# Reshaping a nanobody's interface with a PadR regulator

The target is a transcription regulator containing a PadR N-terminal domain, and the binder is a 119-residue nanobody. All structures and binding changes described here are computed predictions, not laboratory measurements.

Target sequence: MSVQFGFLAILTQGPAYGSQLQSEFLLRAAHRRQLNAGQVYSTLERMVRQGLVRSDGETEDGLPLYALTDAGAAQAHIWLTGGSLDARPDWEEMQDQVLIAASLAGAEPAVVVEGYRAVFAERIRGLSHDADSRARLAANRAAELGAKAALAWLDEVAAALAAHPDALVQPRSPERPRRGRRPSAATTERSFPGARR

Starting nanobody: EVQLVESGGGVVQPGGSLRLSCAASGFTFSSYAMYWYRQAAGIERELIASILSNGRTYYVDSVKGRFTISRDNSENTMYLQMNSLRAEDTGLYYCAAARRAGDIFDFYWGQGTLVTVSS

The two are predicted to dock like this:
Amino acid sequence: MSVQFGFLAILTQGPAYGSQLQSEFLLRAAHRRQLNAGQVYSTLERMVRQGLVRSDGETEDGLPLYALTDAGAAQAHIWLTGGSLDARPDWEEMQDQVLIAASLAGAEPAVVVEGYRAVFAERIRGLSHDADSRARLAANRAAELGAKAALAWLDEVAAALAAHPDALVQPRSPERPRRGRRPSAATTERSFPGARR
Amino acid sequence: EVQLVESGGGVVQPGGSLRLSCAASGFTFSSYAMYWYRQAAGIERELIASILSNGRTYYVDSVKGRFTISRDNSENTMYLQMNSLRAEDTGLYYCAAARRAGDIFDFYWGQGTLVTVSS
């Protein structure tokens, strides 16, 4: 699920080809171990069908380039500003969203971090201490400890961003020499409103 | 047909106040997160405030303490109360609406309302 949003977010920095998206995603979502090429291409095909990306020509060595449409840019912006926050967040999606937002110049990672902190604080307030079984008490304790671990991590990220706002920013990597991969010229300008700041 | 219609823009002196409205139709208003963006001349549109479907709010630092976002789900309307206005608040103000629908958001923009802060 969040692989698509991660690609849309990376494409806010300009057009890219499939293996470039793969490597930029893994660089930024550092908690992920791998992303297979089949998943990259099936995600790209779905985004094209949904009207979120379009073909943007090729690199000099024939690699297809993809660029955001206006619809795709809007999707990336909402995600990068915390619009997808759930009451019961998936840890992997939370890490994707926080780390990718923090890695992009002009994004607002503090918005995402504060949103998740509020979700986990609410989750802790919602846990019952008056459980009707030992199994429920054990489950509630596990949920409480999980929420506290998430809050502790989010506090560390917030502290790093407060001390050095660009601490986690990663510029797009230089073109890789593998078969002459090249970023295209910026044929479309930045495509998301409000992502610069 | 989905529509978002902003109103309440105008000319105001520094230190003044304005209240913007965004009237929504064509979707279930209460299930959408709502947003205010502003666009100054020659600058990208920027998010300035949001209010989620559960009522939680966010503000960028430049407007925090001066602007208040709110929503009235019974009237399908979002508001932005803007106080202590400054010249740098001049721009076109857009409302937007979004709801997660699987691996995309349903997303809509308004047409914008102009706010001018000048003496």
């Amino acid at each position: 699920m969040s692989v698509q949003f991660g690609f849309l977010a990376i494409l806010t920095q300009g057009p890219a080809y499939g293996s470039q998206l793969q490597s930029e995603f893994l660089l930024r979502a550092a908690h992920r171990r791998q992303l297979n090429a089949g998943q990259v291409y099936s995600t790209l095909e779905r985004m094209v069908r949904q009207g979120l990306v379009r073909s943007d020509g090729e690199t000099e060595d024939g690699l297809p380039l993809y660029a955001l449409t206006d619809a795709g840019a809007a999707q990336a912006h909402i995600w990068l500003t915390g619009g997808s926050l759930d009451a019961r967040p998936d840890w992997e999606e939370m890490q994707d969203q926080v780390l990718i937002a923090a890695s992009l110049a002009g994004a607002e990672p503090a918005v995402v971090v504060e949103g998740y902190r509020a979700v986990f604080a609410e989750r802790i307030r919602g846990l019952s201490h008056d459980a009707d079984s030992r199994a429920r008490l054990a489950a509630n304790r596990a949920a409480e400890l999980g929420a506290k671990a998430a809050l502790a991590w989010l506090d560390e990220v917030a502290a790093a961003l407060a001390a050095h706002p660009d601490a986690l920013v990663q510029p797009r990597s230089p073109e890789r020499p593998r078969r002459g991969r090249r970023p295209s010229a910026a044929t479309t300008e930045r495509s998301f409103p409000g992502a610069r700041r | 047909e989905v529509q978002l219609v902003e109103s309440g823009g105008g000319v105001v002196q520094p230190g003044g106040s304005l209240r913007l409205s965004c009237a929504a139709s064509g979707f279930t208003f209460s299930s959408y997160a709502m947003y205010w963006y502003r666009q100054a001349a020659g600058i990208e549109r920027e998010l300035i405030a949001s209010i989620l479907s559960n009522g939680r709010t966010y503000y960028v630092d430049s407007v925090k303490g001066r602007f208040t976002i709110s929503r009235d789900n019974s009237e399908n309307t979002m508001y932005l109360q803007m106080n202590s206005l400054r010249a740098e608040d001049t721009g076109l103000y857009y409302c937007a609406a979004a709801r997660r629908a699987g691996d995309i958001f349903d997303f809509y923009w308004g047409q914008g309302t102009l706010v001018t802060v000048s003496s």

Residues are numbered sequentially along each chain, not by an antibody scheme.

The starting design engages mainly through CDR3. Its F105 lies among target F5, Q75, I78, W79 and S84, while its A98 and F107 also meet target I78. Binder R100 and D103 form salt bridges with target E93 and R46, respectively. Outside that loop, binder Y37 rests against target H77, binder L47 against target T81, and binder Y58 against target V111.

Each step makes substitutions in the working design, the best nanobody so far.

## Step 1: Y58I+F105W

Against the starting design, Y58I+F105W is predicted to bind far worse. The variant cannot be placed reliably, so its contacts are unknown. Tryptophan may crowd the site around target I78 and W79, but either substitution could be responsible. Neither is kept.

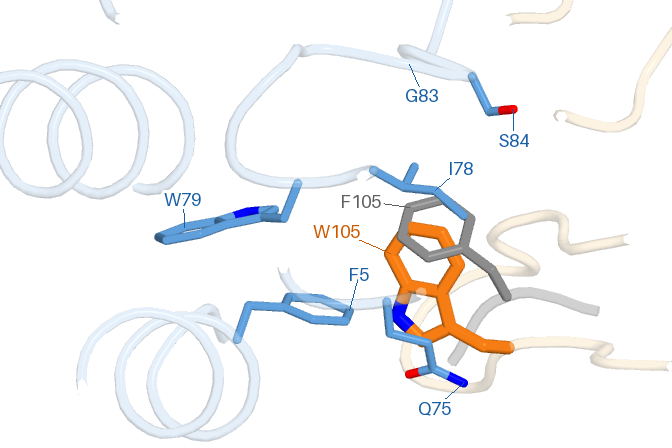
F105W beside target F5, Q75, I78 and W79, with the old side chain gray, the new one orange and target residues blue. In every panel, a dashed line is a polar contact in that particular model; some don't hold up in repeat predictions, and the text doesn't count them.

## Step 2: F105S

With F105S, the nanobody is expected to bind much less strongly. No dependable binding arrangement emerges. Small, polar serine probably cannot cover the hydrophobic surface of target F5, I78 and W79, and phenylalanine stays.

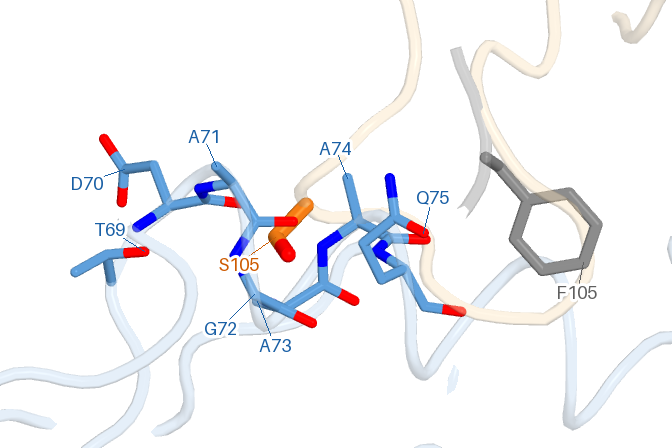
F105S laid onto the earlier pose, with target T69 through Q75.

## Step 3: F105R

Predicted binding after F105R deteriorates sharply, again leaving the placement uncertain. Arginine is large but charged, which suggests that bulk alone does not satisfy this greasy patch. The substitution is dropped.

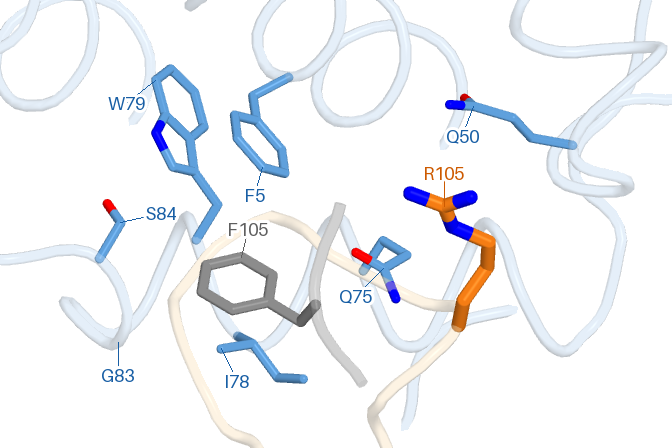
F105R laid onto the earlier pose, with target F5, Q50, Q75, I78 and W79.

## Step 4: Y58E+A101V

The modelled grip of Y58E+A101V is looser than before. In the working design, Y58 in CDR2 meets target V111, while A101 in CDR3 has no steady partner. The variant's position is unresolved and the two effects cannot be separated, so both substitutions are set aside.

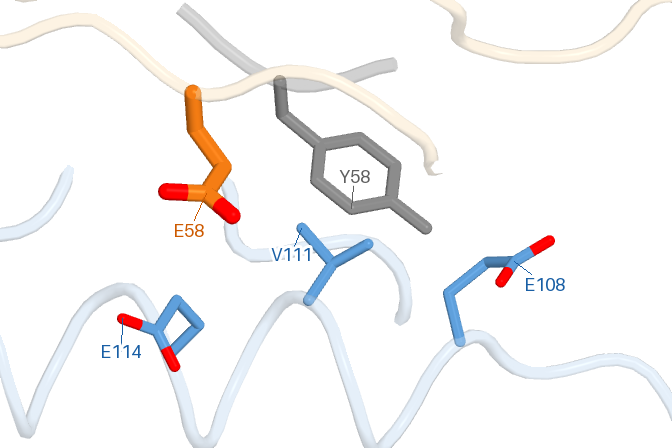
Y58E with target E108, V111 and E114.

## Step 5: L52T

Computed binding by L52T surpasses that of the working design. Neither leucine nor threonine at this CDR2 position touches the target consistently, but binder A98 gains a backbone hydrogen bond to target S84. The benefit may be indirect, with the smaller side chain letting nearby loops settle. L52T is carried forward.

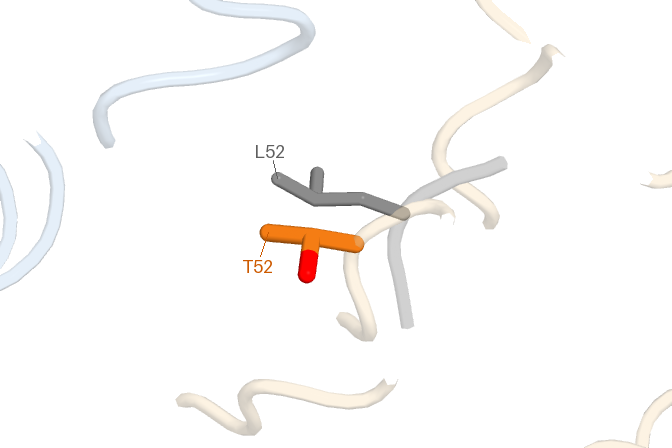
L52T, with no target residue close enough to be drawn.

## Step 6: A33S

Following A33S, the target is predicted to be bound about as well as before. This CDR1 alanine only grazes target S84, whereas serine hydrogen-bonds to it, including to its backbone. Binder R56, however, loses contact with target A118. New hydrogen bonds may merely repay the cost of displacing water. Alanine stays.

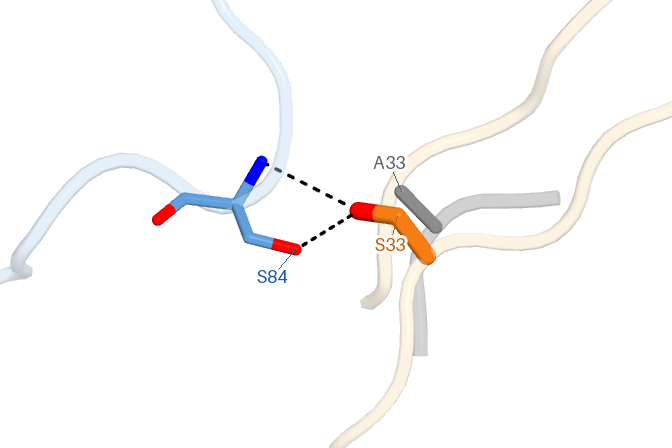
A33S with target S84.

## Step 7: Y58E

Compared with the working design, Y58E alone gives far worse predicted binding. Tyrosine lies against target E108 and V111, while glutamate keeps only the valine contact. A negative charge is probably unwelcome beside a hydrophobic residue and the target's own glutamates. It is not adopted.

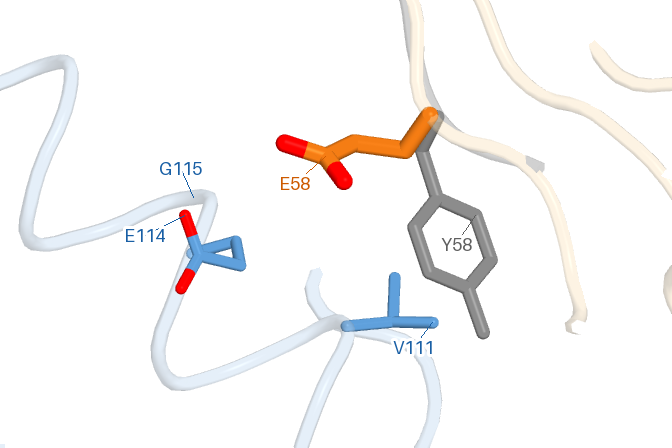
Y58E with target V111, E114 and G115, the old binder laid onto the new pose.

## Step 8: Y58L

If the nanobody carries Y58L, it is expected to bind about as strongly. Leucine contacts target V111, E114 and G115. Meanwhile target S84 gains contact with binder A33 but loses its hydrogen bond with binder A98. Set beside glutamate, this suggests that hydrophobic surface matters more here than an aromatic ring. With no clear gain, tyrosine remains.

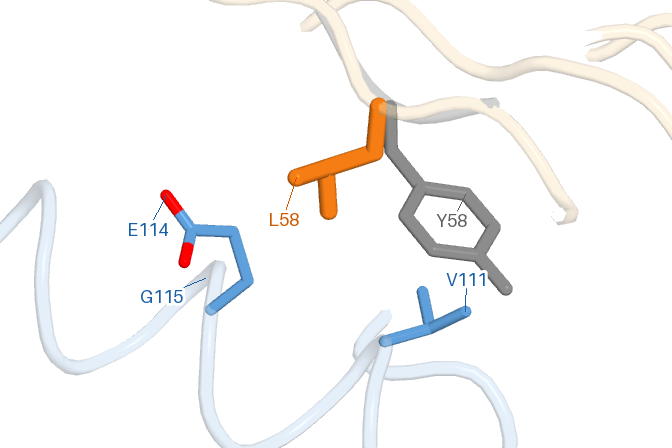
Y58L with target V111, E114 and G115, the old binder laid onto the new pose.

## Step 9: Y35K

Modelled binding after Y35K falls steeply. The CDR1 tyrosine leans on target I78, and the lysine variant finds no reliable placement. Burying a charge against isoleucine is a plausible cost, and lysine is discarded.

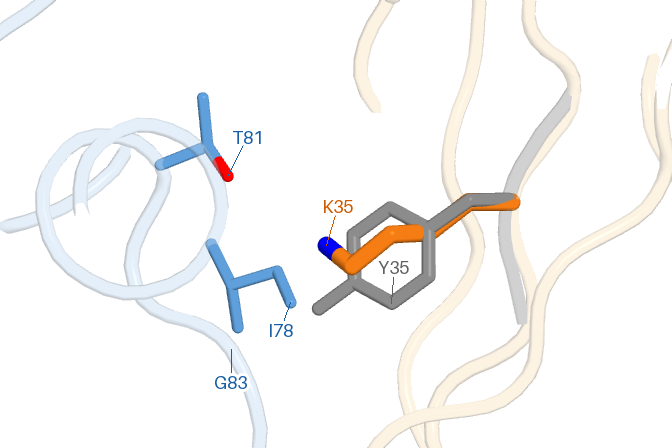
Y35K laid onto the earlier pose, with target I78, T81 and G83.

## Step 10: Y35V+F107N

The predicted grip of Y35V+F107N is tighter than before. Both positions actually give up contact: binder V35 only brushes target I78, and binder N107 loses the phenylalanine's hold on target A74 and I78.

The whole nanobody shifts. Its A33 now meets target I78 and makes a backbone hydrogen bond to target S84, and its L47 reaches target A74. Binder R56, Y58 and A98 leave target A118, V111 and I78, respectively. Removing two bulky rings may permit a better overall fit, though neither substitution can be credited alone. Both join the working design.

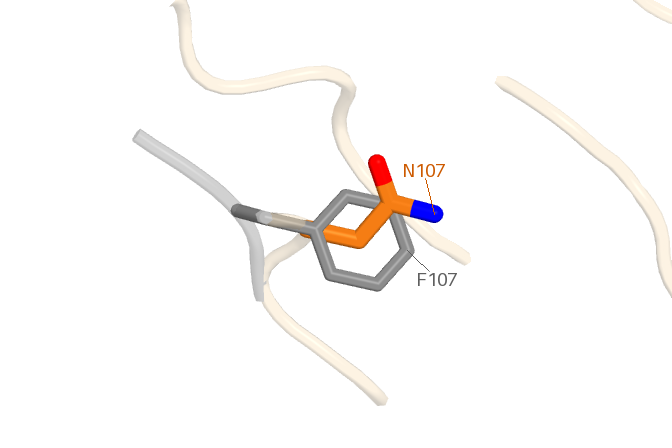
F107N, the old binder laid onto the new pose, with no target residue near enough to draw.

## Step 11: S53V+Y58T

Computed binding by S53V+Y58T trails far behind that of the working design. In the shifted pose, binder S53 skims target G82 and G83, and binder Y58 covers target A73, A74 and H77. Threonine may be too short for that helix, or valine awkward beside the glycines, but the variant's uncertain placement leaves this open. Neither is retained.

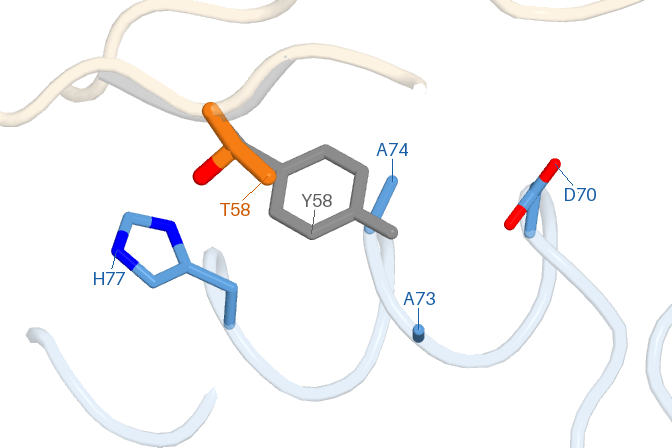
Y58T laid onto the earlier pose, with target D70, A73, A74 and H77.

## Step 12: T52L

Following T52L, the target is expected to be bound far more weakly. Binder T52 now sits against target I78 and G83, and restoring leucine leaves no trustworthy arrangement. As in step 5, the smaller residue is favored, perhaps because space is limited. Threonine stays.

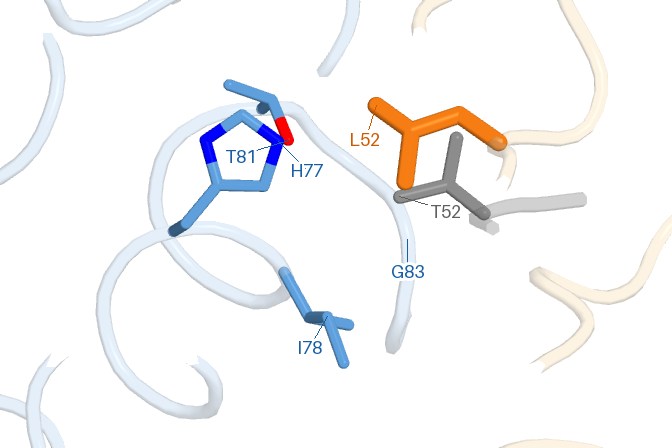
T52L with target H77, I78, T81 and G83.

## Step 13: R100V+F105L

Relative to the working design, R100V+F105L is predicted to bind worse. Binder position 100 trades a hydrogen bond to target Q97 for contact with target F5 and W79. Leucine at 105 keeps target Q75 and I78 but loses F5.

Elsewhere, binder S50 gains target I78, while binder A33, T52 and R56 lose target I78, G83 and T81, respectively. The new contacts apparently do not offset the losses, and the pair is dropped.

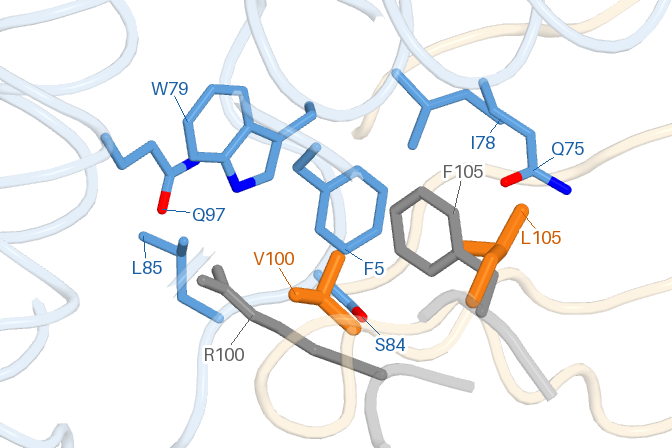
R100V+F105L with target F5, Q75, I78, W79 and Q97.

## Step 14: F105E

With F105E, the nanobody is predicted to bind much less strongly. Glutamate makes no steady contact where phenylalanine met target F5, Q75 and I78. Binder D103 also loses its hydrogen bonds to the backbone of target V3 and Q4, gaining one to target Q50, and binder R100 reaches target L85 and D86. The ring therefore seems to help position CDR3, and it is kept.

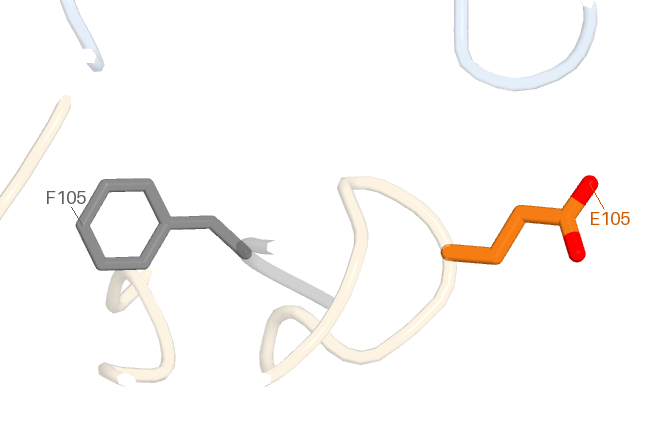
F105E, the old binder laid onto the new pose, with no target residue near enough to draw.

## Step 15: T57N+D103Y

Computed binding after T57N+D103Y deteriorates greatly. Binder T57 has only glancing contact with target H77, whereas binder D103 hydrogen-bonds to the backbone of target V3, Q4 and F5. Aspartate suits the exposed amides at the start of a helix, so its loss is the likelier cause, although it is not tested alone and the variant's contacts are unknown. Both substitutions are discarded.

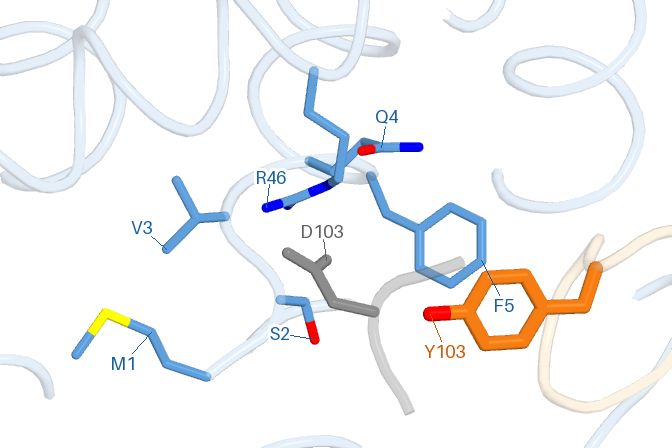
D103Y laid onto the earlier pose, with target M1 through F5 and R46.

## Step 16: S53H

The modelled grip of S53H is about as tight as before. Histidine, like serine, only skirts target G82 and G83, suggesting room at this edge but little for it to gain. Serine stays.

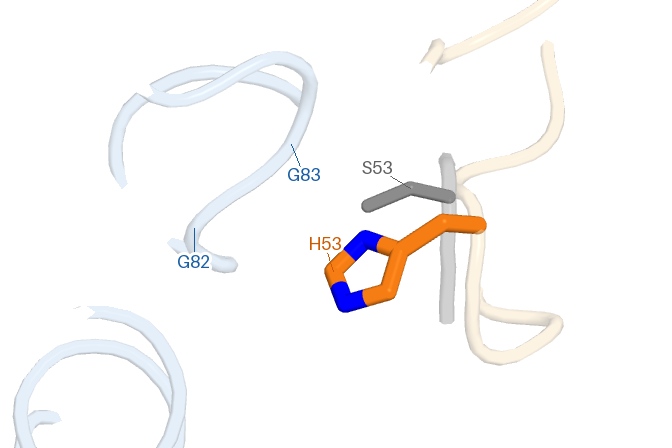
S53H with target G82 and G83.

## The final design: Y35V+L52T+F107N

The best design overall combines the substitutions from steps 5 and 10. It is predicted to bind far better than the start, with moderate confidence in the modelled interface.

Final nanobody: EVQLVESGGGVVQPGGSLRLSCAASGFTFSSYAMVWYRQAAGIERELIASITSNGRTYYVDSVKGRFTISRDNSENTMYLQMNSLRAEDTGLYYCAAARRAGDIFDNYWGQGTLVTVSS

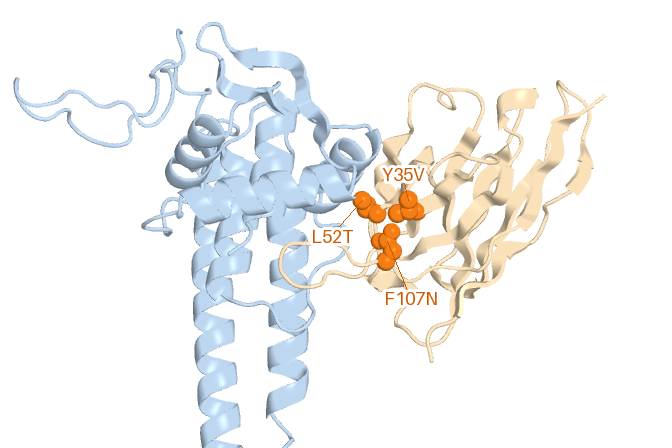
The final complex, with the target pale blue, the binder pale orange and the side chains changed by Y35V+L52T+F107N as orange spheres.

## What this target wants

The predictions favor phenylalanine at binder position 105, against target F5, Q75 and I78, and a compact threonine at 52, against target I78 and G83. Valine at 35 and asparagine at 107 are favored as a pair. Binder position 58 appears to need hydrophobic surface: tyrosine serves in both poses, and leucine matches it in the earlier one.

Polar contacts surround this core. Binder D103 caps the target's first helix, binder A33 and A98 make backbone hydrogen bonds to target S84, binder R100 bonds to target Q97, and binder R56 pairs with target E108.

The predictions disfavor serine or a charge at binder position 105, glutamate at 58, lysine at 35 and leucine at 52. Replacing binder R100 or D103 also looks risky, though that evidence comes only from paired substitutions.